A tyrosine on a strand, with two arginines nearby, marks this site on DNA-directed RNA polymerase subunit Rpo5 from Methanosarcina barkeri. The binder is a 119-residue nanobody, numbered sequentially rather than by an antibody scheme.

Target sequence: MTKFSLLDHESVPKHEIMPEGELKSVLSKYSIEKEQLPKIKVHDPVCKEIGAVVGDVVKITRISQTAGEAEYYRLVIE

Starting design: QVQLQESGGGLVQAGGSLRLSCAASGSAISDMFLGWYRQAPGKEREFVAAINVIGMTDYRDSVKGRFTISRDNAKNTVYLQMNSLKPEDTAVYYCAAEDIIGYSVRDYWGQGTQVTVSS

Folding the sequences together gives this model.
């Protein structure tokens, strides 16, 4: 019965730094504070790869054949 | 490292309601993509509903307007409110959580809870 999301997905997760305007819009729309987001440390290899700095929010996007597009958000911290 | 346990299934008349709960233990689900899936006898497992870390939701078309997914990170629990149930909603319902660590994906599944809707 097991079906892994990765096996249903032909692309790897995309990591990008959220523009400030988009971030403000998302936070306001869902009535959340930036500090409520899950965290990623600035020295994480992902942050180095994409050039993220402390205070940025990394948006992670993954396409699932069954669930459509999955979005994750991580606040960069020390 | 996350263990998921569904509850709240049962037998209900068509038009009725049920609320499924999925309690997580081992690790917090606050940074995970959460979903509900179902599998009817003789069919493949299918997507029902999902909710991301900031509360954005998505639903299978056939359940839109009838089902509502929600999460309570403080209780480490995800819910599925099922209203206006139909016999075709009869299935085993599974809770799922997905975490991404770097470029790796980790999936966690519950054991399932039976929902039976009689006509």
């Amino acid at each position: 019965m097991t079906k892994f999301s990765l096996l249903d997905h032909e692309s790897v997760p995309k990591h990008e730094i959220m523009p400030e305007g988009e971030l403000k819009s998302v936070l306001s729309k869902y009535s959340i504070e930036k500090e409520q987001l899950p965290k990623i440390k600035v020295h994480d290899p992902v942050c180095k790869e994409i050039g993220a700095v402390v205070g940025d929010v990394v948006k992670i996007t993954r396409i699932s054949q069954t669930a459509g597009e999955a979005e994750y958000y991580r606040l960069v911290i020390e | 490292q996350v263990q998921l346990q569904e509850s709240g299934g049962g037998l209900v008349q068509a038009g009725g309601s049920l609320r499924l709960s999925c309690a997580a233990s081992g690790s917090a689900i606050s940074d995970m993509f959460l979903g509900w899936y179902r599998q009817a006898p003789g069919k493949e497992r299918e997507f029902v509903a999902a909710i991301n870390v900031i509360g954005m939701t998505d639903y299978r078309d056939s359940v839109k307007g009838r089902f509502t997914i929600s999460r309570d990170n403080a209780k480490n629990t995800v819910y599925l409110q099922m209203n206006s149930l139909k016999p075709e909603d009869t299935a085993v319902y599974y809770c799922a959580a997905e975490d991404i660590i770097g470029y790796s994906v980790r999936d966690y599944w519950g054991q399932g809870t039976q929902v039976t809707v009689s006509s």

Every structure and every change in binding described here is computed, and none is confirmed by measurement. Each variant is compared with the baseline, the best design so far. The first baseline is the starting design, which cannot be placed reliably on the target.

## Variant 1: V53E

The edit modeled here is V53E in CDR2, and it appears to enhance binding greatly. The binder now takes a defined pose, with E53 lying against target P38 and Y72, hydrogen bonding to the Y73 backbone and forming a salt bridge with R74. The carboxylate probably anchors the loop through polar bonds that valine cannot offer. V53E becomes the baseline.

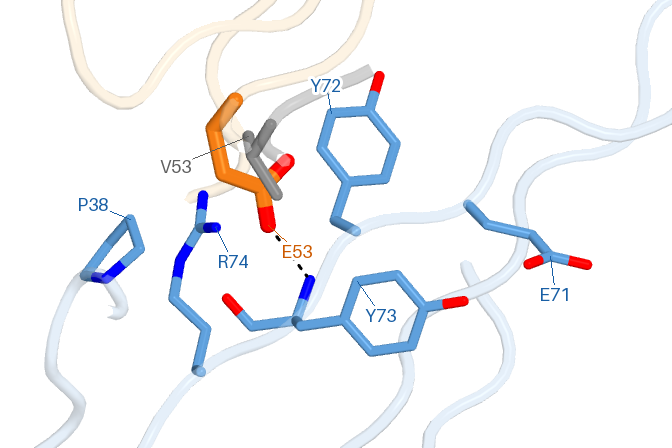
V53E, with the old side chain in gray, the new one in orange, and target P38, E71, Y72, Y73 and R74 in blue. In every panel, a dashed line is a polar contact in that particular model; the text counts only contacts that most of the models share.

## Variant 2: I100V

I100V in CDR3 leaves the predicted hold on the target about as it was. Valine keeps isoleucine's contacts with target P13, I60 and Y72 and gives up R62, so the extra carbon seems dispensable. The edit is not kept.

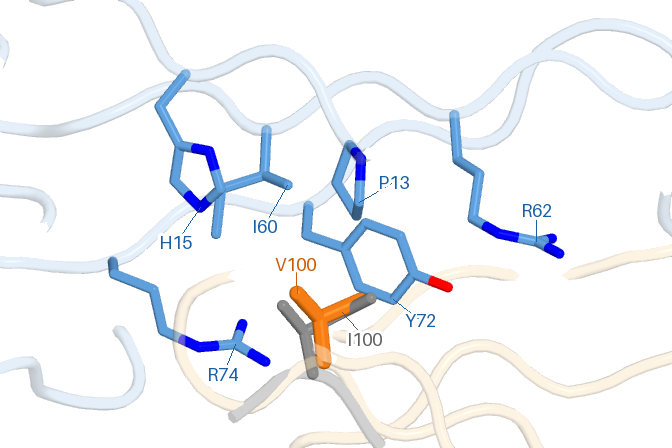
I100V among target P13, H15, I60, R62, Y72 and R74.

## Variant 3: I54L

The binder is modified through I54L in CDR2, and its predicted affinity falls. Leucine still meets target I32 and Y73 but trades Y30 for L37, while binder F47 loses target T66 and A67. Isoleucine's shape may suit this hydrophobic patch better, and I54 stays.

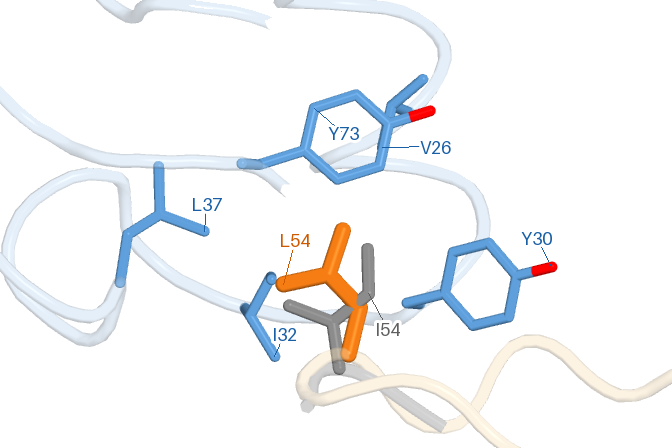
I54L beside target V26, Y30, I32, L37 and Y73.

## Variant 4: F33N

With F33N installed in CDR1, the design is expected to be a roughly equivalent binder. Phenylalanine rests on target A70 and Y72, whereas asparagine touches F4 and Y72 and hydrogen bonds to the latter. An aromatic ring appears unnecessary here, but the baseline is unchanged.

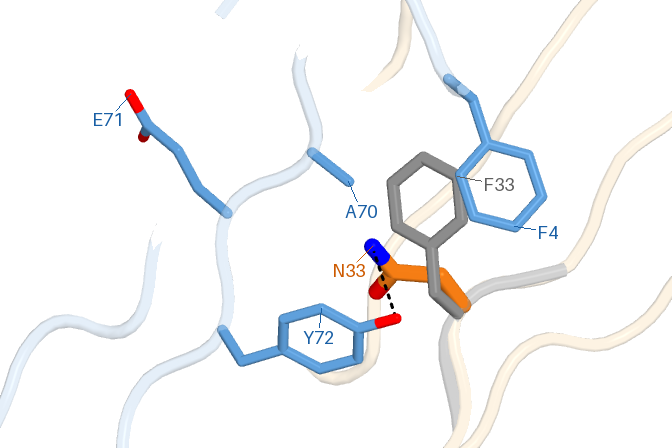
F33N near target F4, A70, E71 and Y72.

## Variant 5: G55F

G55F in CDR2: predicted binding is flat against the baseline. Glycine and phenylalanine both merely graze target Y30, so the ring seems to find little to bury itself against. It is not carried forward.

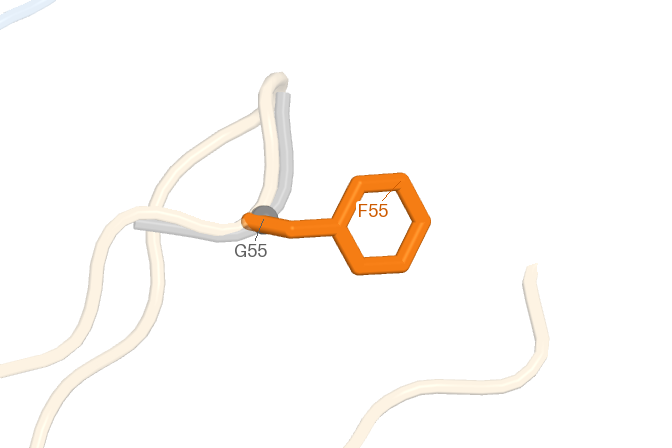
G55F, with no target residue close enough to be drawn.

## Variant 6: G102M

Modeled in this case is G102M in CDR3, which appears to impair binding. The glycine backbone hydrogen bonds to target H15; methionine loses that bond and only brushes the histidine. A side chain here may keep the loop from approaching closely, and G102 stays.

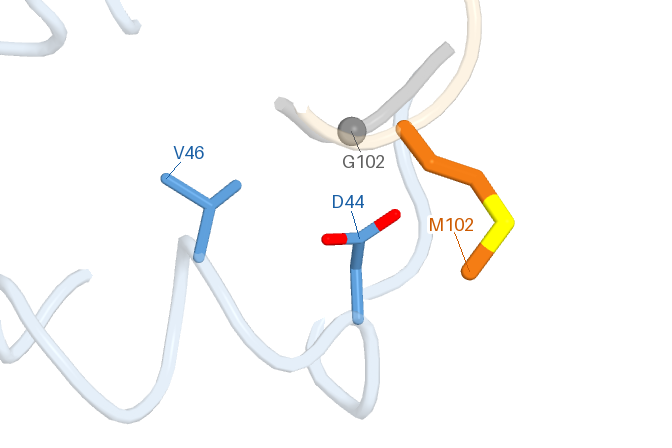
G102M near target D44 and V46.

## Variant 7: I54N

I54N leaves the predicted hold on the target far looser. Isoleucine sits among target Y30, I32 and Y73, but with asparagine the binder has no reliable pose. A polar amide is probably a poor substitute on this hydrophobic patch. The edit is dropped.

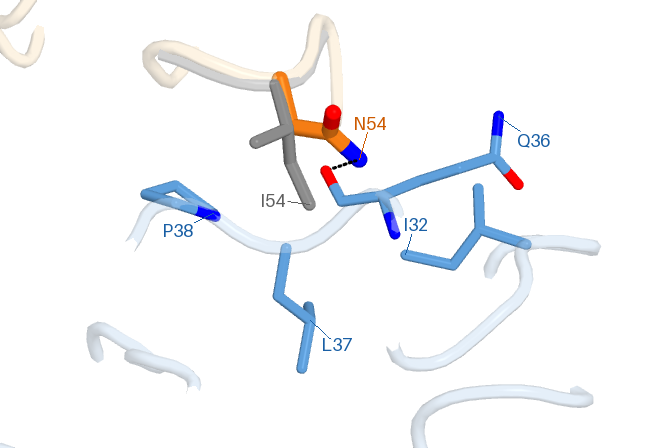
I54N, with the old binder laid onto the new pose, near target I32, Q36, L37 and P38.

## Variant 8: E53T

E53T modifies CDR2, and the computed affinity falls. Threonine retains target P38 but loses the Y72 contact, the Y73 backbone bond and the R74 salt bridge. Binder D99 pairs with R74 instead, apparently without making up for glutamate's reach and charge. E53 stays.

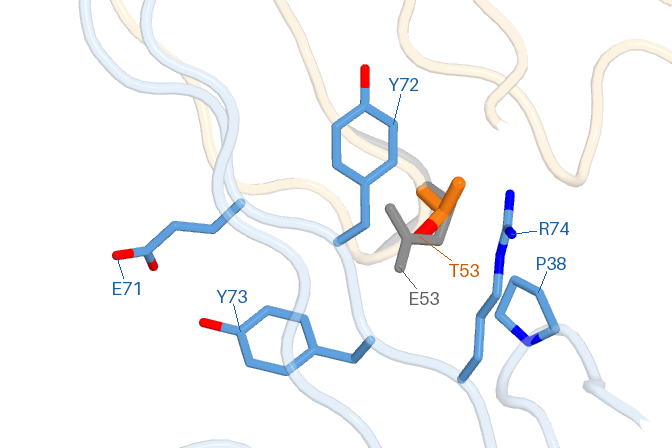
E53T beside target P38, E71, Y72, Y73 and R74.

## Variant 9: F33R

With F33R installed, the design is predicted to be a superior binder. Arginine lies against target A70 and Y72 as phenylalanine does, so its own contacts do not explain the gain. Elsewhere, target R62 loses packing with binder E98 and gains a salt bridge with binder D107, which may contribute. The baseline becomes V53E+F33R.

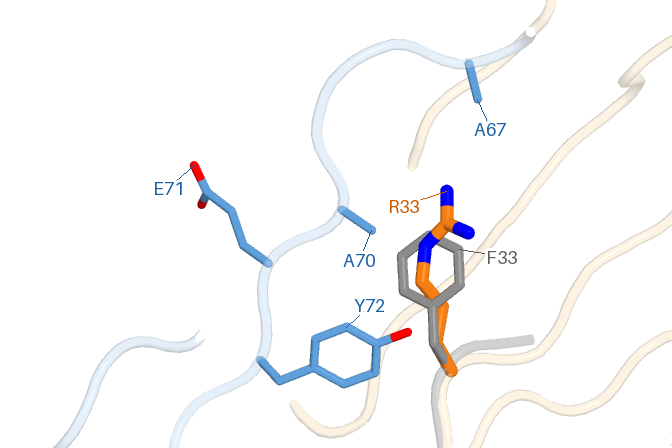
F33R near target A67, A70, E71 and Y72.

## Variant 10: I100V with R33

I100V on this baseline: computed binding is essentially flat. Both side chains touch target P13, I60 and Y72, and the valine backbone adds a hydrogen bond to R74 without evident benefit. I100 is retained.

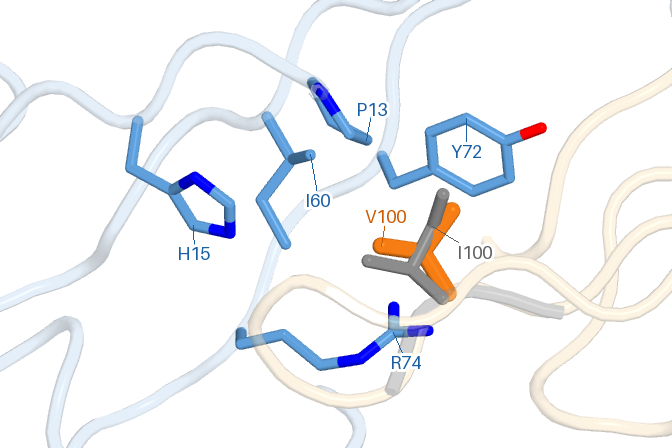
I100V among target P13, H15, I60, Y72 and R74.

## Variant 11: I100Y

What is modeled here is I100Y, and it appears to impair binding severely. Tyrosine keeps target I60 and Y72, loses P13, reaches R74 and hydrogen bonds to H15. The pose shifts, and binder D31 loses target P38 and R74. The ring is probably too bulky for this spot, and the baseline stands.

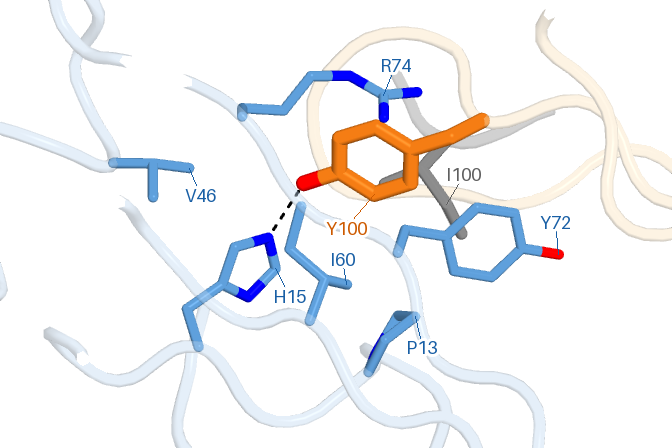
I100Y among target P13, H15, V46, I60, Y72 and R74.

## Variant 12: I29T

I29T in CDR1 leaves the modeled hold on the target tighter. Neither residue touches the target consistently, so any effect is presumably indirect. Target R74 now bonds to the backbone of binder I100 instead of D31, and binder Y103 regains target H15, though these changes do not establish a cause. The baseline becomes V53E+F33R+I29T.

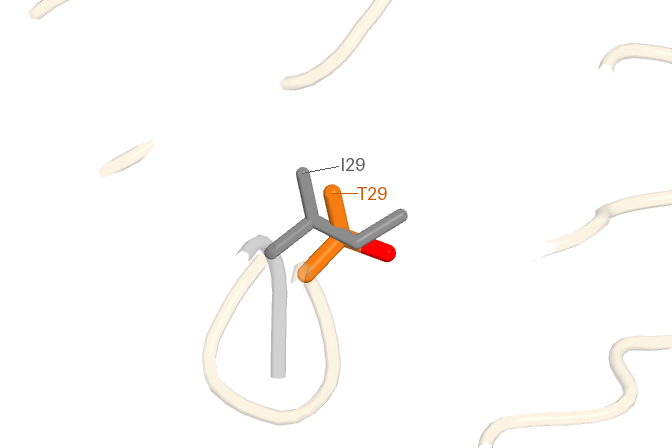
I29T, with no target residue near enough to be shown.

## Variant 13: E98Y

CDR3 is modified through E98Y, and predicted affinity falls. Glutamate forms a salt bridge with target R62 and both touches and hydrogen bonds to Y72. Tyrosine exchanges all of this for contact with A67, which likely cannot repay the lost polar bonds. E98 stays.

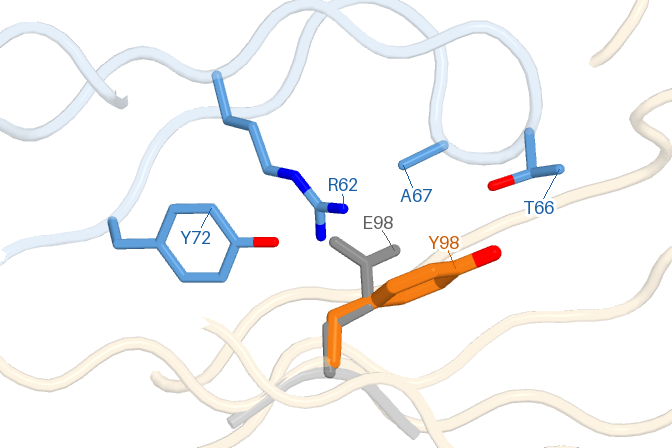
E98Y near target R62, T66, A67 and Y72.

## Variant 14: I100Y with T29

With I100Y installed on this baseline, the design is expected to be a far inferior binder. Tyrosine keeps isoleucine's contacts with target I60, R62, Y72 and R74, and adds P13 and a hydrogen bond to R62, so local contacts do not explain the drop. Binder F47, M56 and Y103 lose target T66, E71 and V12, respectively, suggesting that the ring fits at a cost to the wider interface. The edit is dropped.

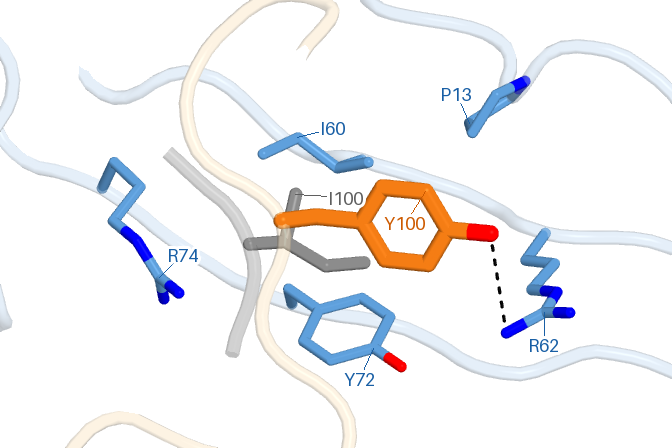
I100Y among target P13, I60, R62, Y72 and R74.

## The final design and what the target favors

The best design overall is V53E+F33R+I29T. It is predicted to bind far better than the start, with moderate confidence in the modeled interface.

Final design: QVQLQESGGGLVQAGGSLRLSCAASGSATSDMRLGWYRQAPGKEREFVAAINEIGMTDYRDSVKGRFTISRDNAKNTVYLQMNSLKPEDTAVYYCAAEDIIGYSVRDYWGQGTQVTVSS

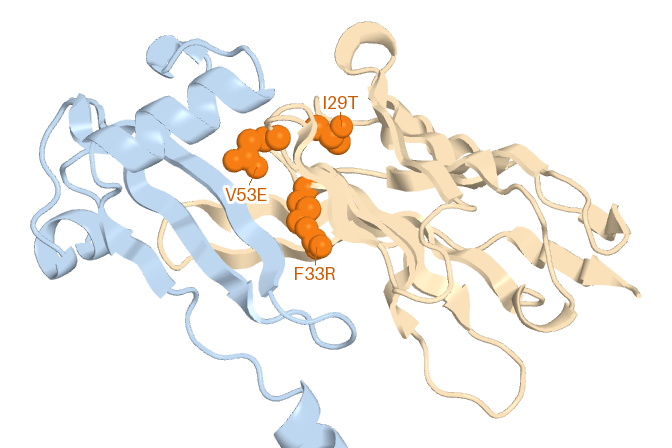
The whole final complex, with the target in pale blue, the binder in pale orange and the side chains that differ from the start as orange spheres.

The predictions favor a binder that surrounds target Y72 and pairs acidic side chains with the neighboring arginines: binder E53 with R74, and E98, joined by D107, with R62. They favor isoleucine at binder position 54 for the hydrophobic patch of target Y30, I32 and Y73. In CDR3, they favor a compact aliphatic residue, isoleucine or valine, at 100 and glycine at 102, whose backbone meets target H15. Binder F47, N52, M56 and Y103 extend the modeled interface but are untested by edits.

Arginine at binder position 33 and threonine at 29 are also favored, for less certain reasons, while a ring at 55 adds nothing evident. The predictions argue against threonine at 53, leucine or especially asparagine at 54, methionine at 102, and tyrosine at 98 or 100, even where the new side chain makes contacts of its own.